Q: How does a small helical protein cover a patch of greasy side chains while also suiting the acidic, polar loops and helix around it? That is the problem posed by this site on an LppX_LprAFG lipoprotein from the Terrabacteria group.

The target sequence is: MRAVACLGAALLMACSGSANVDATKTLRDGGTAMGQLKTVSATLKLTKEVISIQGFTLVNAKTSVRLPDDSDTIYTVKQQDVSIGLEVVITSGHVYLHVPFSTFQEVTGDQATAFPNMAKLFDPTTGLPAVIPLGKDPKYVSTDQVGGTDSYQIATSYTADQVRSLLSELDASGPVAARVWVGTSDHLIRKATLDGPFGDGGTEAAVEVAISNFNGAVSITSPTP

The starting minibinder is: VNMEEAQELFKELSAGVDSPRERFKIPLLLAVILFLSEVKKRTGSKAIQRRIESIIEGLRASR

Predicted complex (target, then binder):
Amino acid sequence: MRAVACLGAALLMACSGSANVDATKTLRDGGTAMGQLKTVSATLKLTKEVISIQGFTLVNAKTSVRLPDDSDTIYTVKQQDVSIGLEVVITSGHVYLHVPFSTFQEVTGDQATAFPNMAKLFDPTTGLPAVIPLGKDPKYVSTDQVGGTDSYQIATSYTADQVRSLLSELDASGPVAARVWVGTSDHLIRKATLDGPFGDGGTEAAVEVAISNFNGAVSITSPTP
Amino acid sequence: VNMEEAQELFKELSAGVDSPRERFKIPLLLAVILFLSEVKKRTGSKAIQRRIESIIEGLRASR
Repeated sequence: MRAVACLGAALLMACSGSANVDATKTLRDGGTAMGQLKTVSATLKLTKEVISIQGFTLVNAKTSVRLPDDSDTIYTVKQQDVSIGLEVVITSGHVYLHVPFSTFQEVTGDQATAFPNMAKLFDPTTGLPAVIPLGKDPKYVSTDQVGGTDSYQIATSYTADQVRSLLSELDASGPVAARVWVGTSDHLIRKATLDGPFGDGGTEAAVEVAISNFNGAVSITSPTP
Repeated sequence: VNMEEAQELFKELSAGVDSPRERFKIPLLLAVILFLSEVKKRTGSKAIQRRIESIIEGLRASR
């Protein structure tokens, strides 16, 4: 902090409070860095009941992405001690579904539209790279370690429309509070949290996103049955 | 699980569903029903089989 430099001419230049961290610029830099990626992996942890079916609750989605259009996503649904996995591979315009105790099957036609392509979450023109910079009233909170990397924590909010544009399945009904962690050196976003009215019936819900494997190795190929 | 039966169940569960959230729930529901159906086949307990059947009936009726 440059509080000591507030005396004299240097003091005038340094009298803005946390002038070292411009939250608006930080979100913009985050969007730019994320928009350069070709591959990425993420885990979305649903920390409140977001999507439930008769007590079976979606608890996480783990995805690997190869832009523009390839993804391999494992969804976990849980009730009490029972966890059930569902894997969805989307590649070359085809959707493949794997449920427990079976082989992969291709899903076509109208049924294929039930599956979001998680690659779109990272699309440079419509996904996180484009939406993150649009946060309302962004504020620097602190510098934290995320997986051993120094990151600026920015508090901001997004409109329901902005959240729905990222994942229409969240179906937010109002503003969503967000925290975004942007790497201090590389500007990559390794963590984000969302809290707001995007649960079933417009209830308050929460998601934590952990992002990793930036331009790393991924293997997304058409599975054989 | 018989894949023809699974495909027909997917179609049945999907009927009349028009929101992205509710459409996305269908494959999750399918996965749960197919998992429970396989567990039912593998248990030796009639009591457990009947409980699983009841759970599956409730899941299908939730549509």

A: The binder lays its second helix across the site, flanked by its first and third. All structures and binding effects here are computed, not measured. Each round makes a swap in the parent, the best design so far.

Q: Binder R23, in helix 2, forms a salt bridge with target D110 and hydrogen bonds to T113 and the D110 backbone. What does R23→A do?

A: Affinity is expected to stay about the same, so the parent stands. Alanine gives up those bonds and rests against target A114, suggesting that they bring little net benefit.

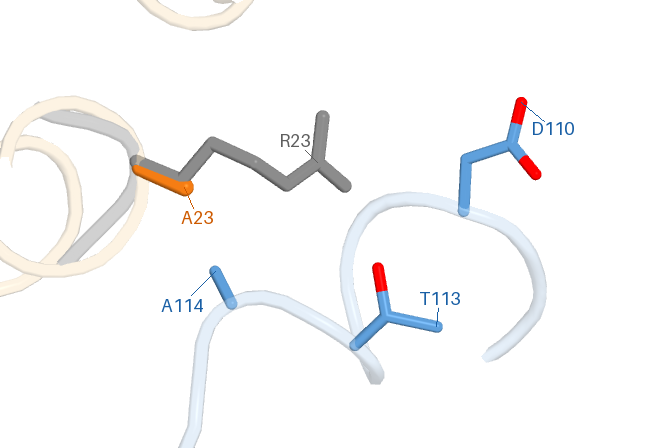
R23→A is shown near target D110, T113 and A114, with the old side chain gray, the new one orange and target residues blue. Only one of the repeated predictions is pictured each time, with dashes for its possible hydrogen bonds; some don't hold up in repeat predictions, and the text doesn't count them.

Q: And R23→Y, replacing the same links to D110 and T113?

A: This swap is expected to enhance affinity, and it is carried forward. Tyrosine also lies against target A114. Since alanine reaches that residue without a gain, the ring's broader surface probably makes the difference.

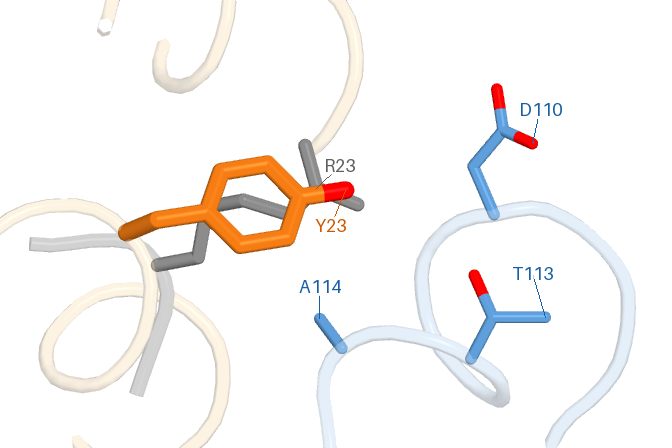
R23→Y is shown with target D110, T113 and A114.

Q: Binder A6, in helix 1, only grazes target Q111. What about A6→S?

A: Predicted affinity hardly moves, and A6 stays. Serine hydrogen bonds to Q111, but that may merely replace bonds both groups would make with water.

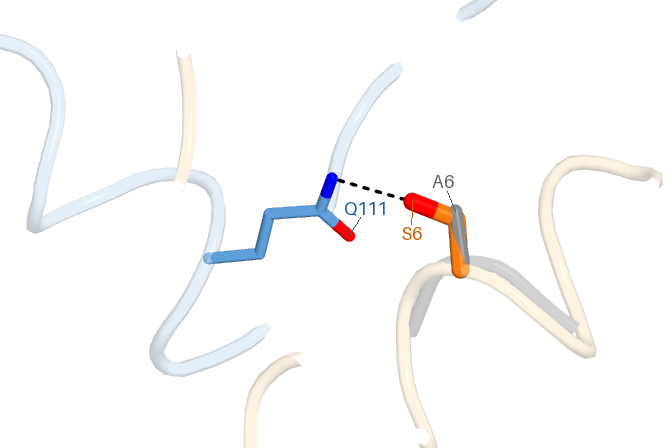
A6→S is shown beside target Q111.

Q: In helix 2, binder P20 sits against target S168. How does P20→H fare?

A: It is expected to reduce affinity sharply, so proline remains. No reliable bound arrangement emerges, leaving no contacts to explain the loss. Proline may suit the start of this helix, where histidine could be too bulky.

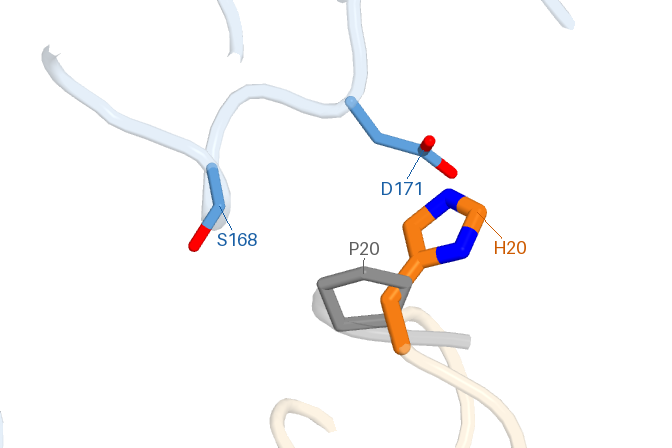
P20→H is shown near target S168 and D171, with the variant laid onto the parent's pose.

Q: Binder R21 pairs with target D200, touches G199 and hydrogen bonds to the backbones of L170 and F198. What follows from R21→H?

A: A large reduction in affinity is expected, and the parent is kept. The variant's placement is uncertain. Histidine is shorter and mostly uncharged, so it probably cannot serve the acid and the backbone together as arginine does.

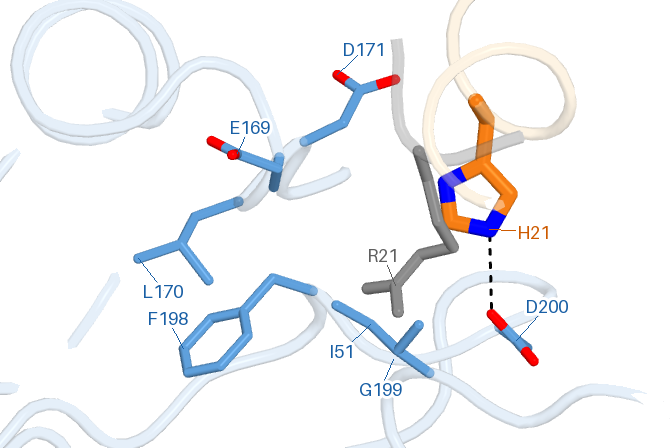
R21→H is shown among target residues including L170, F198, G199 and D200.

Q: Back in helix 1, binder F10 lies against target D110, Q111 and A114. What does F10→Y bring?

A: The swap is expected to reduce affinity greatly and is dropped. The complex cannot be modelled with confidence, so the cause is unclear, though the added hydroxyl may lack room at the ring's tip.

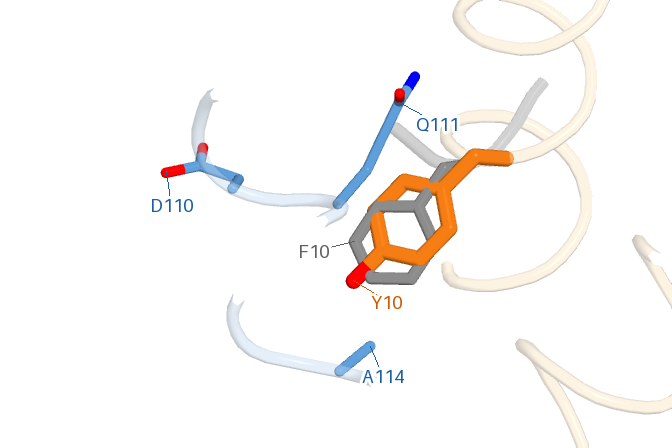
F10→Y is shown with target D110, Q111 and A114.

Q: Binder F35, in helix 2, nestles among target I84, V99, P100 and F101. What happens with F35→K?

A: Expected affinity is much reduced, so F35 stays. The binder adopts a different pose, in which lysine finds no lasting partner on the target. A charge is probably a poor substitute for a ring in this nonpolar cluster.

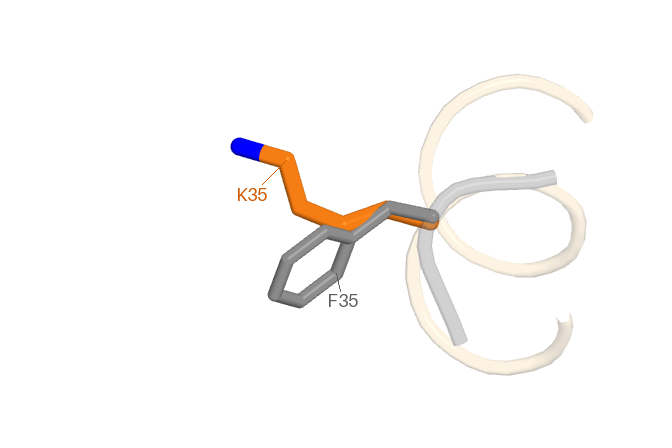
F35→K is shown with the parent binder laid onto the new pose.

Q: On the same helix, F24 contacts target L58, Y75, P116 and E169. How about F24→W?

A: Tryptophan is expected to reduce affinity severely and is not kept. There is no trustworthy pose to inspect, but the double ring may be too large for the space that phenylalanine fills.

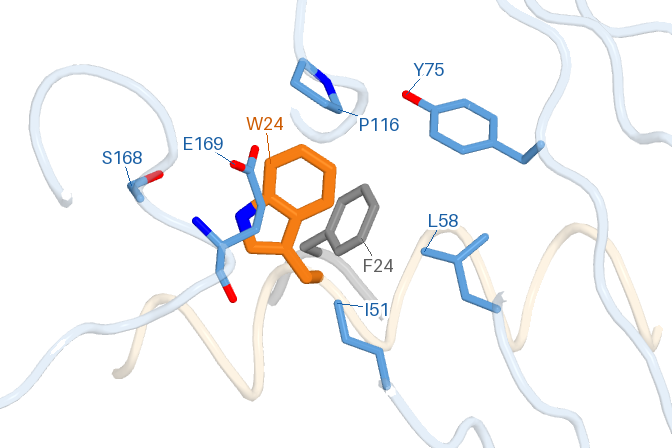
F24→W is laid onto the parent's pose, near target residues including L58, Y75, P116 and E169.

Q: Binder A31 faces L86 and L97 on the target's strands. What is the effect of A31→E?

A: The prediction is a steep reduction in affinity, and the parent holds. The binder sits differently, with glutamate against target V82 and F101. The original spot likely cannot accept a longer, charged side chain beside the leucines.

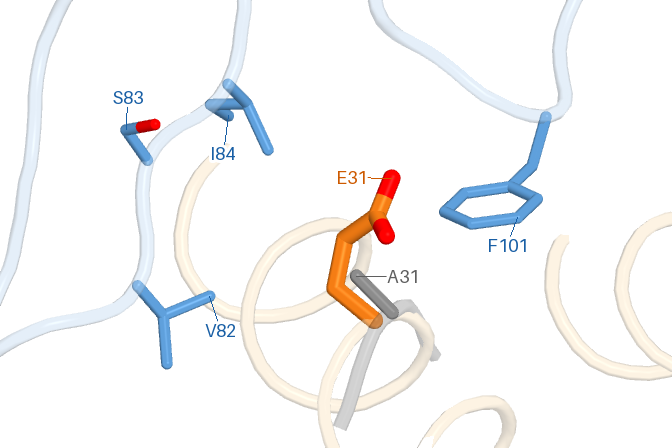
A31→E is shown near target V82, S83, I84 and F101, with the parent binder laid onto the new pose.

Q: Binder L28, midway along helix 2, touches target I53 and Y75. What does L28→I do?

A: No real change in affinity is expected, so leucine remains. Isoleucine meets the same residues, suggesting that either branching pattern supplies enough nonpolar surface.

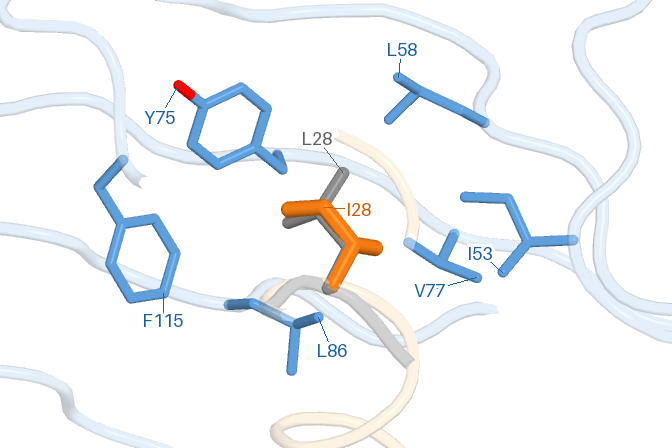
L28→I is shown among target residues including I53, L58, Y75 and V77.

Q: Its neighbour P27 rests on target A114 and F115. And P27→A?

A: Alanine is expected to enhance affinity, and it joins Y23 in the new parent. It keeps the F115 contact. Binder F24 now also reaches F115, and binder K25 gains a salt bridge to target D200, although some contacts elsewhere are lost. Proline inside a helix interrupts backbone hydrogen bonding, so alanine may let the helix seat its other side chains better.

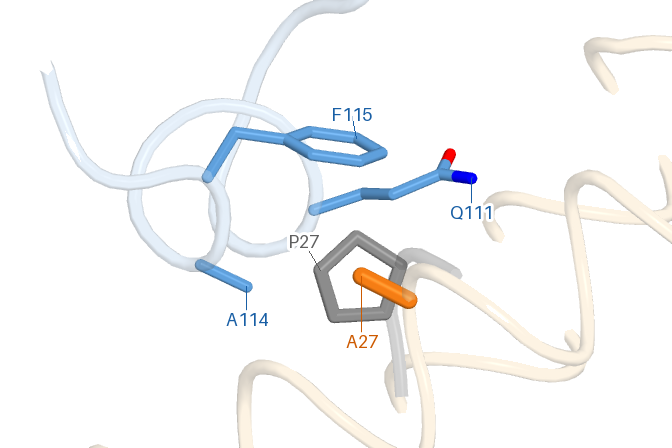
P27→A is shown with target Q111, A114 and F115.

Q: Binder L29, also in helix 2, covers target I53, Q54 and F56. What comes of L29→M?

A: Modelled affinity is about level with the parent's, and the swap is left behind. Methionine covers the same residues, so a flexible nonpolar chain seems to do much the same job.

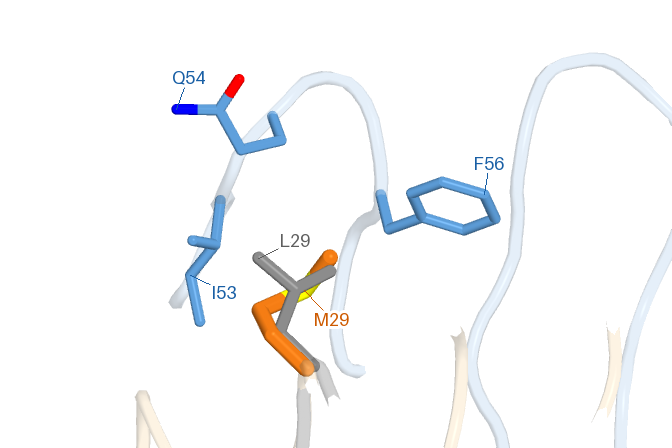
L29→M is shown against target I53, Q54 and F56.

Q: Late in helix 2, binder R42 leans on target F101 and hydrogen bonds to its backbone. What does the charge reversal R42→E do?

A: It is expected to leave affinity essentially unchanged, and the parent stays. Glutamate makes no consistent contact with the target, which suggests that arginine's contacts here contribute little.

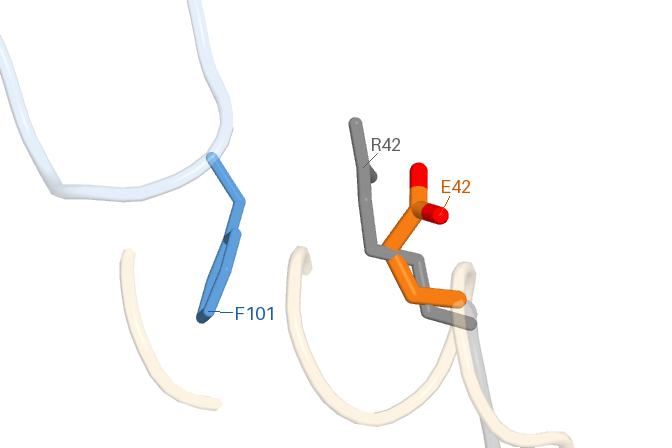
R42→E is shown beside target F101.

Q: Binder F10 still lies against target D110, Q111 and A114. What about F10→Q?

A: Similar affinity is predicted, so F10 is retained. Glutamine keeps contact with D110 and Q111. The ring therefore seems dispensable, and tyrosine's result may reflect its rigid length more than its polarity, though the two rounds have different parents.

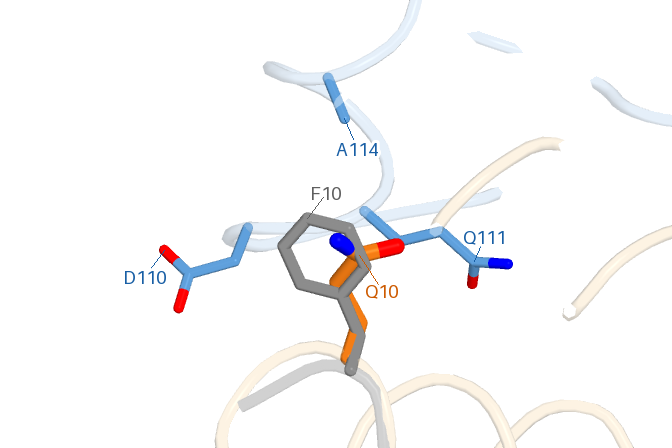
F10→Q is shown with target D110, Q111 and A114.

Q: Binder F24 now touches target L58, Y75, F115, P116 and E169. How does F24→N compare?

A: This swap is expected to reduce affinity and is set aside. Asparagine hydrogen bonds to the backbone of target A114 but loses the ring's packing. Together with the tryptophan round, this points to a pocket suited to a nonpolar group of about phenylalanine's size.

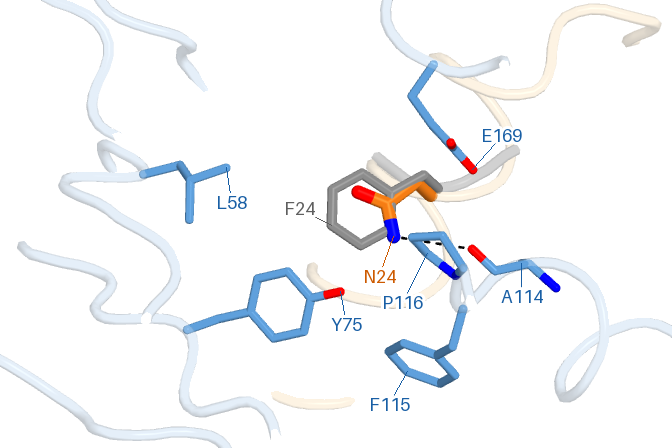
F24→N is shown among target L58, Y75, A114, F115, P116 and E169.

Q: Where does that leave the design?

A: The best of the series is R23→Y + P27→A, which is expected to enhance affinity greatly over the start and has a confidently predicted interface.

Its sequence is: VNMEEAQELFKELSAGVDSPREYFKIALLLAVILFLSEVKKRTGSKAIQRRIESIIEGLRASR

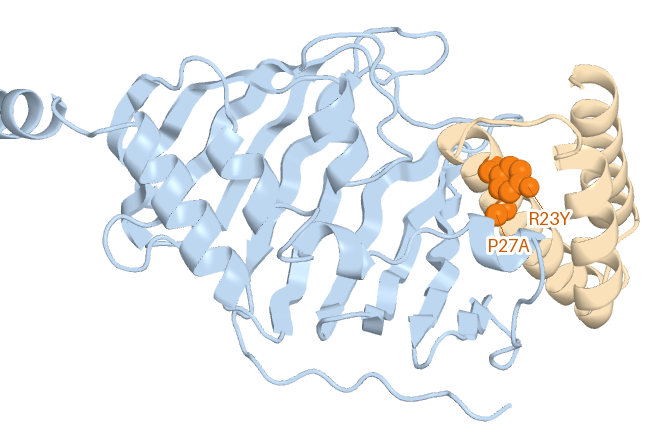
The whole final complex is shown with the target pale blue, the binder pale orange and the side chains from R23→Y + P27→A as orange spheres.

Q: What does this target want from a binder?

A: The predictions favor a nonpolar face on helix 2, with side chains of well-matched size. That means phenylalanine at binder position 24 against target L58, Y75 and P116, another at 35 against I84 and the V99 to F101 loop, and a small residue at 31 facing L86 and L97. Binder positions 28 and 29 tolerate the similar hydrophobic side chains tried. Alanine is preferred to proline at 27, and tyrosine to arginine or alanine at 23.

Near the start of that helix, the predictions favor keeping P20, and R21 for its reach to target D200 and the nearby backbone. Binder positions 6 and 42 appear more forgiving, and 10 accepts glutamine. The predictions argue against glutamate at 31, lysine at 35, histidine at 20 or 21, tyrosine at 10, and either a larger ring or a small polar group at 24.